User: How does this 73-residue minibinder sit on its target, the Activator of Hsp90 ATPase homologue 1/2-like C-terminal domain-containing protein from Actinomycetes?

Target: MTPDAPGQPDARSEPDPSSEPDAPSKSEAPHSPEASTKPGAPGPSADGRQPIRQATIVRSDRAHTFAVFVRDIDKWWPTQPFSLGQERVTAVTFEQRLGGRVYETWADGTEVGWGEVITWRPPERFAMTWTVVPGVVTEVEVAFAALGPALTRVTLEHRGWEKLATAVPGGYAAGWKHILELFTAAAEAATTEATKAEGA

Starting design: GDNAPAGFGFSRRDYAEYLRDVLRAFGARVDISVDGDRVRIRVRARPDNEEVRRVVAQIRQYKPEWEVELSPA

Modelled complex:
């Protein structure tokens, strides 16, 4: 475990079913669905349903940094273990437009959606739905702020967890942190080549 | 085994236990079994429980190699 997962290691939304009553299908636990409407209060004592926020600094200009994220996702996204199909995954596709799909493709041609683009403002930001967590539809927003001509701050916010009837699945904060680290490395490695190609 | 990834950084066991908890929150009775690579999820719910049916369909789509059974309660 790396120390760069600040909200993750202690939360351990582990699959310890902390409340596993004798749950018949007509259970008297109808209150569970309403728990997702209360979270969202600020503060460190939140029940883990507050937005996940991660950030990284990329030594590249904003336009290139944005492009690497969405155009080159297939090359840098760590599909093992960050995919539904794991070793079956042969491609990741980001359709660069409002309403575009973001999805993985398996070796047999199956496409499995991660979400749909709901905000598209290149090179400043995009947002998408995140439908891969059963039981909830959340949103991921990624914003790109130019700190200088070759320096970009990338912030990621994954929100909407308050709608979840159960505990937030563990590992998401640390997972996003790791994904952003790989992204940063890819964007910085490609900077000279992309700058030349774009005529910078 | 049980620590092998199942989706977006989850182990098989963690993901199966999360799915059990979600289905139970929607009113299903759920048993899971994680044995090496084999994951079985047995779900019992009212036939008209749309939330359970939707989640089961998602699991089957995401993990076609998992044994997912849905039966009347």
């Amino acid at each position: 475990m790396t120390p760069d997962a600040p909200g993750q290691p202690d939360a351990r939304s582990e699959p310890d079913p902390s409340s596993e009553p004798d749950a018949p299908s007509k259970s008297e636990a109808p209150h569970s669905p309403e728990a997702s409407t209360k979270p969202g209060a600020p503060g460190p004592s939140a029940d883990g349903r507050q937005p996940i926020r991660q950030a990284t600094i990329v030594r590249s200009d904003r336009a290139h940094t944005f492009a690497v994220f969405v155009r080159d996702i297939d090359k840098w996204w760590p599909t093992q273990p960050f995919s539904l199909g794991q070793e079956r995954v042969t491609a990741v596709t980001f359709e660069q437009r409002l309403g575009g799909r973001v999805y993985e493709t398996w070796a047999d041609g199956t496409e499995v959606g991660w979400g749909e683009v709901i905000t598209w403002r290149p090179p400043e930001r995009f947002a998408m739905t995140w439908t891969v967590v059963p039981g909830v539809v959340t949103e991921v927003e990624v914003a790109f702020a130019a700190l200088g001509p070759a320096l970009t701050r990338v912030t990621l916010e994954h929100r909407g967890w308050e709608k979840l009837a159960t505990a937030v699945p563990g590992g998401y904060a640390a997972g996003w942190k790791h994904i952003l680290e790989l992204f940063t490395a890819a964007a910085e490695a490609a900077t000279t080549e992309a700058t030349k190609a774009e005529g910078a | 085994g049980d620590n092998a990834p199942a989706g977006f950084g989850f182990s098989r066991r963690d993901y199966a236990e999360y799915l059990r908890d979600v289905l139970r929150a929607f009113g299903a009775r759920v048993d899971i079994s994680v044995d090496g690579d084999r994951v079985r999820i047995r779900v019992r719910a009212r036939p008209d429980n749309e939330e359970v049916r939707r989640v089961v369909a998602q699991i089957r789509q995401y993990k076609p190699e998992w044994e997912v059974e849905l039966s009347p309660a």

Expert: A binder loop pairs its backbone with target Pro81 and Ser83, setting binder Phe8 among target Phe82, Leu84, Trp114, Trp130 and Val132. The binder's two helices gather around target Pro134, and binder Glu65, in a later loop, forms a salt bridge with target Arg88. All structures and binding outcomes here are computed, not measured.

User: What does the first step, R54K, do?

Expert: Binder Arg54, in the second helix, has no lasting target contact. Predicted binding is essentially unchanged. Lysine keeps the charge and also finds no partner. The starting design remains the parent sequence, the best so far, on which each step builds and against which it is compared.

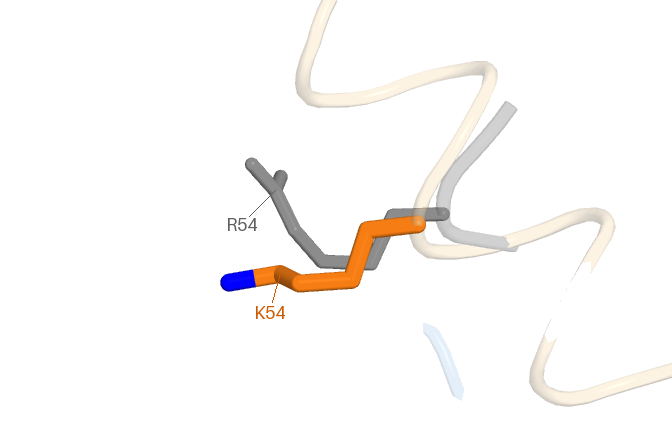
R54K is shown with the old side chain gray and the new one orange; target residues, otherwise blue, are too distant to appear. Here and below, any dashes link polar atoms that lie close in one sampled model; only those that persist from model to model count as bonds in the text.

User: What about F10M with L19K?

Expert: Binder Phe10, in the loop, rests on target Pro169, and binder Leu19, in the first helix, on target Pro134. Computed binding goes down sharply, and the binder cannot be placed reliably. Putting a charge against a nonpolar proline may be costly, but neither replacement is tested alone.

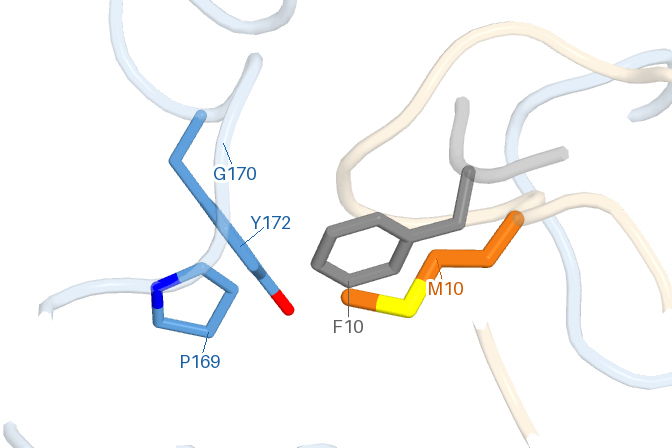
F10M is shown with target Pro169, Gly170 and Tyr172.

User: And R29L?

Expert: Binder Arg29 lies on the second strand without a steady hold on the target. Computed binding stays level, so arginine is retained. Leucine makes no consistent contact either, which probably explains the indifference.

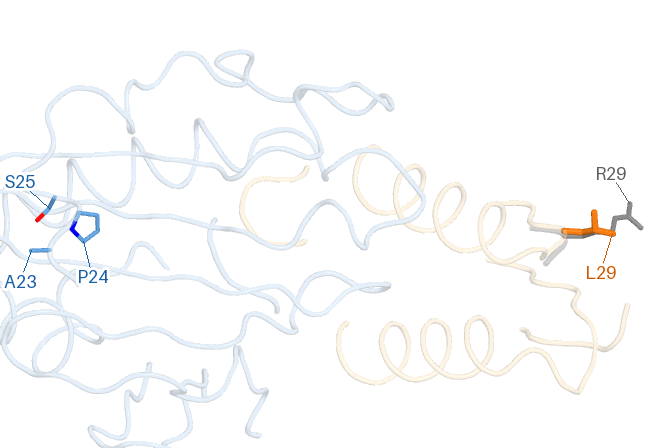
R29L is shown with target Ala23, Pro24 and Ser25.

User: How does Q61W fare?

Expert: Binder Gln61, in the second helix, only grazes target Trp106. The replacement is predicted to destabilize the complex severely. No dependable arrangement emerges, so it is only a guess that the bulky indole lacks room.

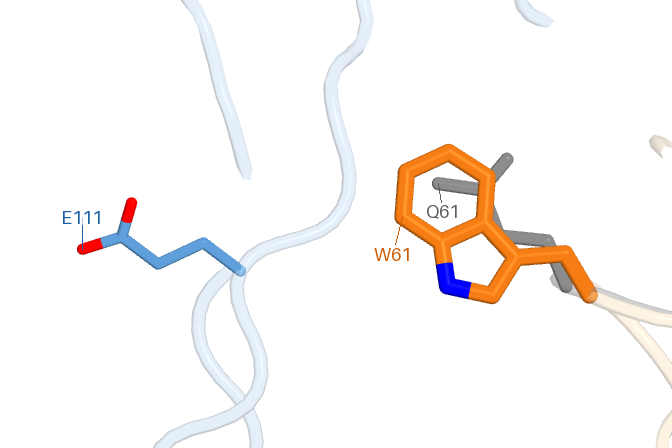
Q61W is shown with target Glu111.

User: What happens with E65R?

Expert: Binder Glu65 is the loop residue paired with target Arg88. Predicted binding is weaker. The new arginine has no stable contact, plausibly because attraction between opposite charges gives way to repulsion, and glutamate stays.

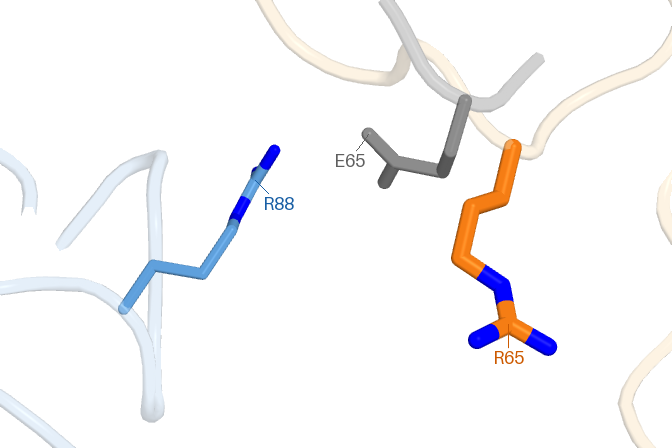
E65R is shown with target Arg88.

User: What does R29W do?

Expert: Binder Arg29, on its strand, has no regular target partner. Predicted binding is about the same. Tryptophan finds none either, and although binder Gln58 gains a hydrogen bond to the backbone of target Thr131, the parent sequence stands.

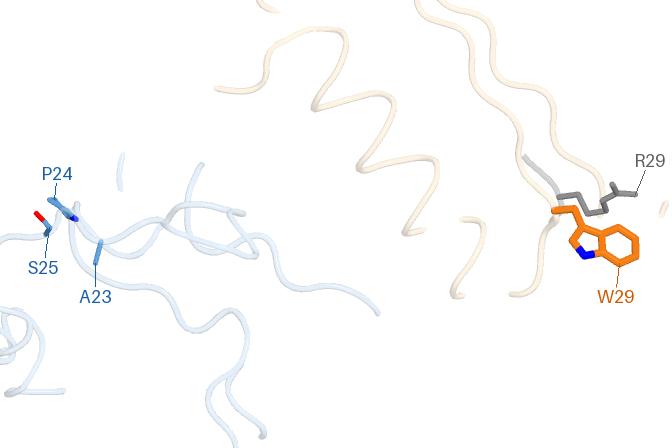
R29W is shown with target Ala23, Pro24 and Ser25.

User: And R46Y?

Expert: Binder Arg46 occupies a loop with no persistent target contact. Computed binding hardly moves, and the replacement is dropped. Tyrosine stays unengaged, while the bond from binder Gln58 to target Thr131 appears again, apparently adding little.

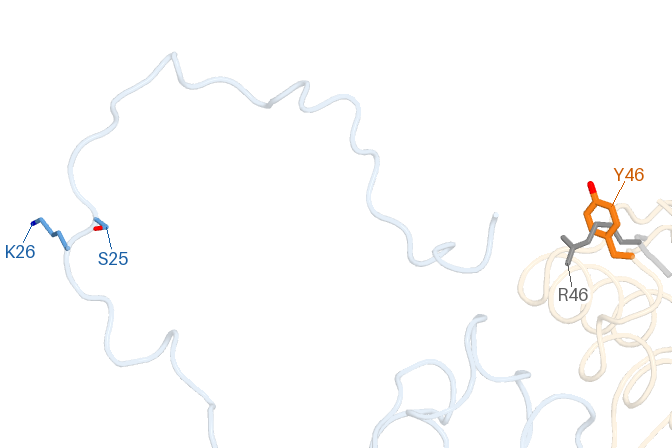
R46Y is shown with target Ser25 and Lys26.

User: What about A4E together with F10E?

Expert: Both are binder loop positions: Ala4 has no steady contact, and Phe10 leans on target Pro169. The pair leaves predicted binding roughly where it is and is not adopted. The binder shifts, with Glu10 hydrogen bonding to the backbone of target Gly170. Binder Gly7 and Gln58 gain hydrogen bonds to target Gln86 and Gly135, respectively, while binder Phe8 loses its backbone pairing with target Pro81 and Ser83. The gains and losses may cancel.

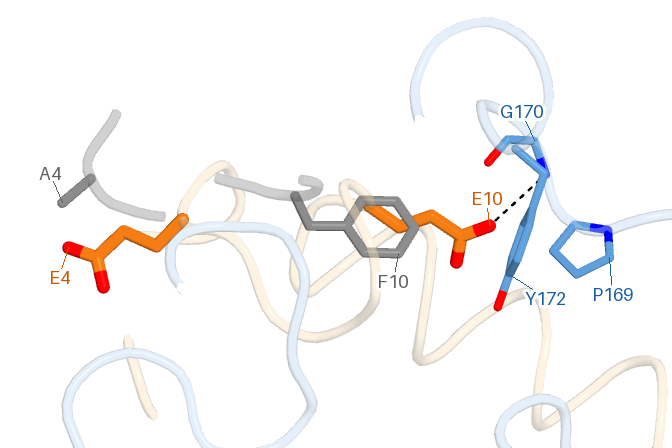
F10E and A4E are shown with target Pro169, Gly170 and Tyr172.

User: How about R54K with Y62H?

Expert: Both sit in the binder's second helix. Arg54 has no steady partner, whereas Tyr62 lies against target Leu84, Val112 and Pro134 and hydrogen bonds to the backbone of target Thr131. This step is predicted to strengthen binding, and both replacements enter the parent sequence.

Lys54 remains free, and His62 meets target Leu84, Val132 and Pro134. As the binder shifts, its Val55 reaches target Pro134 and its Gln58 bonds to the backbone of target Gly135, though its Tyr18 loses a hydrogen bond to target Pro134. Since R54K alone changes little, Y62H is the likelier cause, perhaps because a smaller ring lets the helix settle differently.

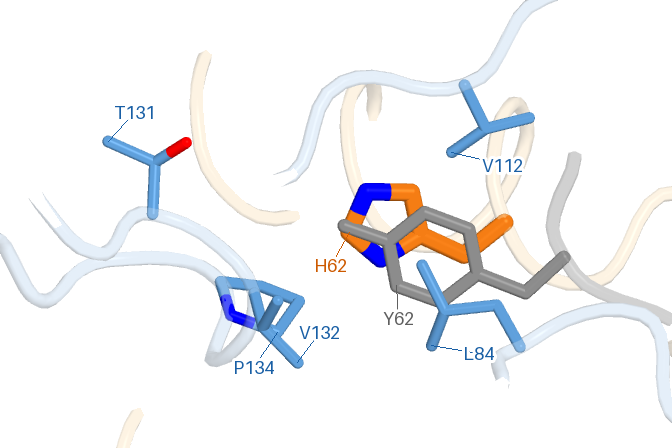
Y62H is shown with target Leu84, Val112, Thr131, Val132 and Pro134.

User: What does W66Y do?

Expert: Binder Trp66, in the loop after the second helix, makes no sustained target contact. Computed binding goes up, and tyrosine is carried forward. It has no steady contact either. Elsewhere, binder Tyr15 meets target Pro134 and binder Tyr18 regains its hydrogen bond there, while binder Val55 lets go. Backbone bonds from binder Phe8 to target Ser83 and binder Gly9 to target Pro81 also disappear. The effect may be indirect; these contacts do not clearly explain it.

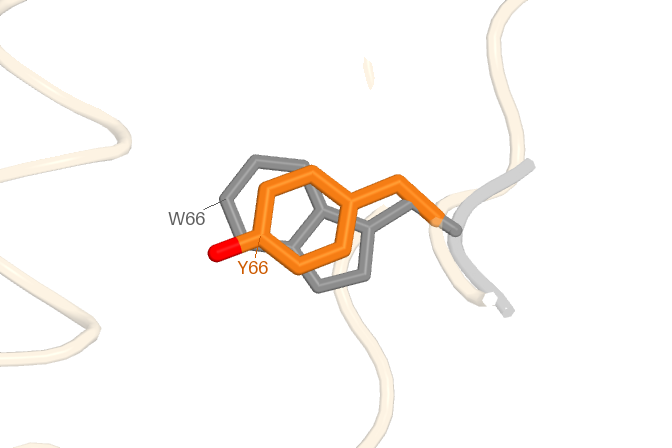
W66Y is shown with no target residue near enough to draw.

User: And G9F?

Expert: Binder Gly9, in the loop, now just brushes target Pro81 and Phe82. The replacement is predicted to stabilize the complex and joins the parent sequence. The new ring nestles against target Phe82 and the target's helical Gly171, Tyr172, Gly175, Trp176 and Ile179. Binder Phe8 also gains contact with target Trp77, and binder Tyr18 with target Pro134. Phenylalanine probably fills a nonpolar hollow that glycine leaves empty.

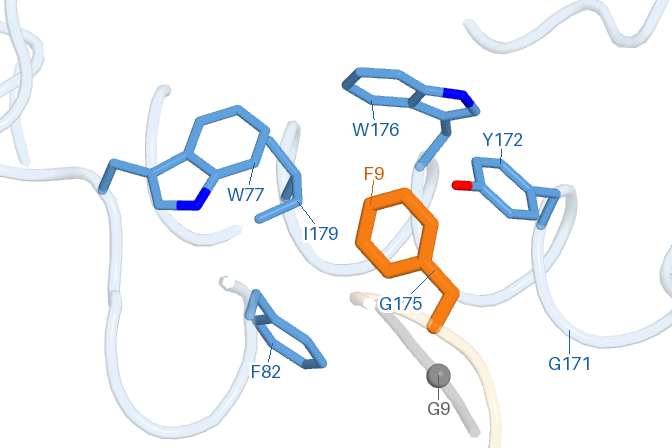
G9F is shown with target Trp77, Phe82, Gly171, Tyr172, Gly175, Trp176 and Ile179.

User: What happens with E65M?

Expert: Binder Glu65 still forms its salt bridge with target Arg88. Predicted binding is far weaker, with no trustworthy placement of the binder. Methionine is uncharged, which suggests that losing the negative charge is costly even without added repulsion.

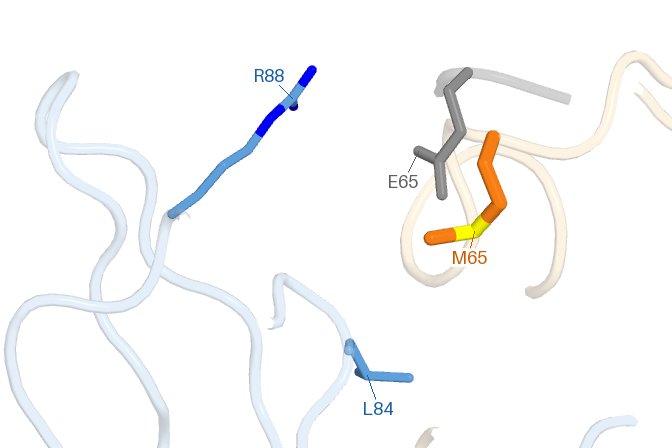
E65M is shown with target Leu84 and Arg88.

User: How does F9L compare?

Expert: Binder Phe9 sits between target Phe82 and the target helix bearing Trp176. Computed binding goes down steeply, so phenylalanine stays. Leucine merely skims target Tyr172, and binder Tyr18 loses its packing against target Pro134. Being hydrophobic seems insufficient here without the ring's reach and flat face.

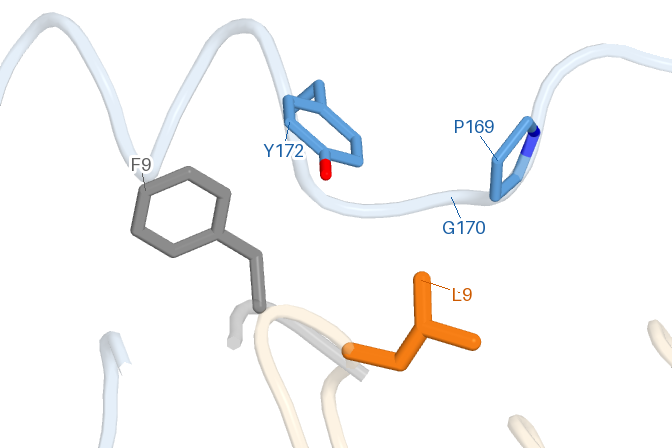
F9L is shown with target Pro169, Gly170 and Tyr172, the old binder laid onto the new pose.

User: What about F10R with H62K?

Expert: Binder Phe10 touches target Pro169 and Tyr172, while binder His62 touches target Leu84 and Val132. Together the replacements are predicted to weaken binding greatly. Arg10 holds nothing steadily; Lys62 lies against target Leu84 and Thr131, hydrogen bonding to the latter and to the backbone of target Gly113. The binder shifts, its Pro5 leaving target Pro81 and its Phe8 trading target Trp77 and Ser83 for Tyr172, Gly175 and Trp176. Positive charges may suit these largely nonpolar patches poorly, but the blame cannot be assigned to either replacement.

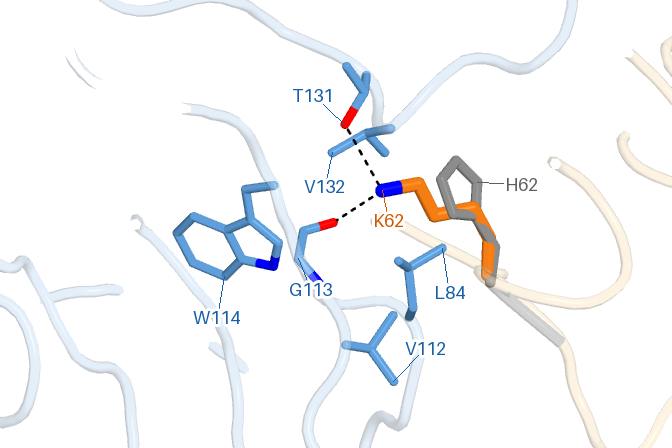
H62K is shown with target Leu84, Gly113, Thr131 and Val132, the old binder laid onto the new pose.

User: And E65D?

Expert: Binder Glu65 reaches from its loop to target Arg88. Predicted binding is much the same, and the parent sequence keeps glutamate. The shorter aspartate makes only glancing contact with that arginine, so a nearby negative charge may matter more than a close salt bridge.

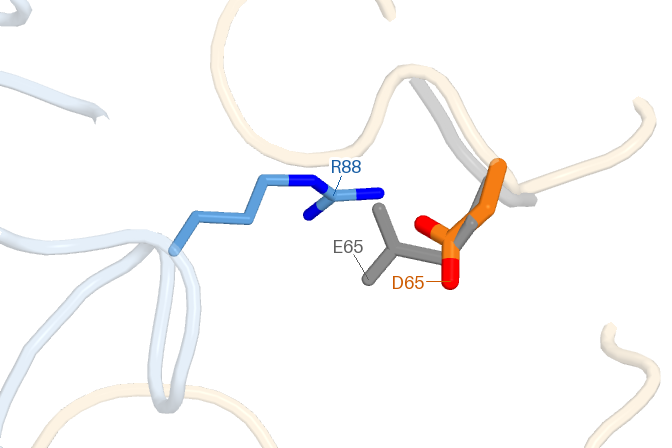
E65D is shown with target Arg88.

User: What do F8L and D21L do together?

Expert: Binder Phe8 lies among target Trp77, Phe82, Ser83, Leu84, Trp114, Trp130 and Val132, and binder Asp21, in the first helix, touches target Thr166. Computed binding holds steady, and neither replacement is kept. Leu8 retains those neighbours except Leu84 and adds a hydrogen bond to target Tyr172 involving the backbone. Leu21 still meets target Thr166. The pocket around position 8 appears to accept leucine, at least in this pairing.

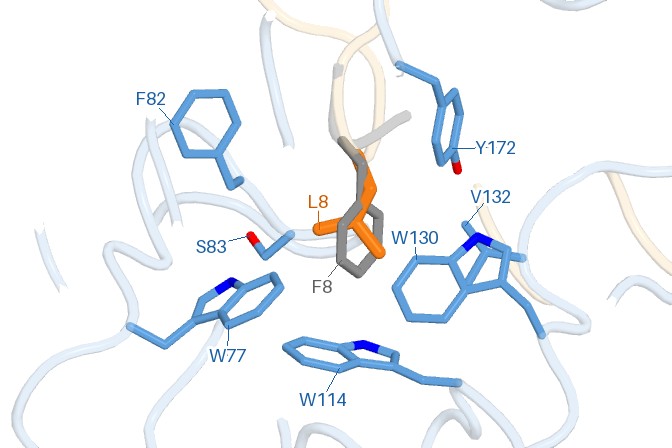
F8L is shown with target Trp77, Phe82, Ser83, Trp114, Trp130, Val132 and Tyr172.

User: Which design comes out best overall?

Expert: It carries G9F, R54K, Y62H and W66Y. Its predicted binding is far stronger than the starting design's, and its interface is modelled with confidence.

Final design: GDNAPAGFFFSRRDYAEYLRDVLRAFGARVDISVDGDRVRIRVRARPDNEEVRKVVAQIRQHKPEYEVELSPA

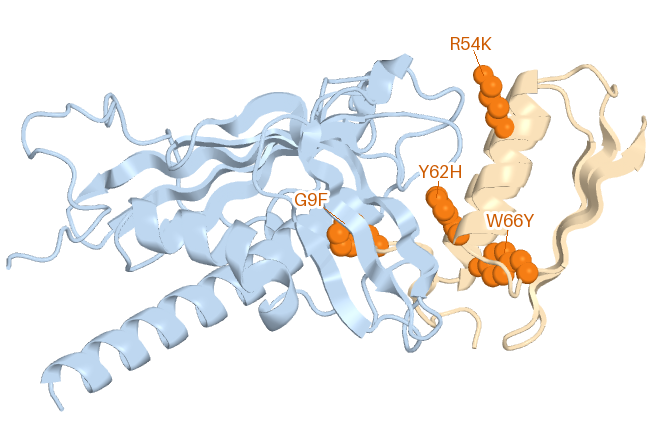
The whole final complex is shown with the target pale blue, the binder pale orange and the side chains that differ from the start as orange spheres.

User: What does this target want from a binder?

Expert: The predictions favor neighbouring hydrophobic anchors in the binder loop: phenylalanine, or possibly leucine, at position 8 against target Trp114 and Trp130, and phenylalanine at 9 against target Phe82 and Trp176. They also favor histidine over tyrosine at binder position 62, beside target Leu84, and an acidic side chain at 65, near target Arg88. Binder Tyr18, Leu19 and Gln58 surround target Pro134, binder Phe10 covers target Pro169, and tyrosine at 66 seems to help indirectly.

The predictions argue against leucine at binder position 9, tryptophan at 61, arginine or methionine at 65, and the pairs F10M with L19K and F10R with H62K. The single replacements at 29, 46 and 54, which lack steady target contacts, leave computed binding about the same.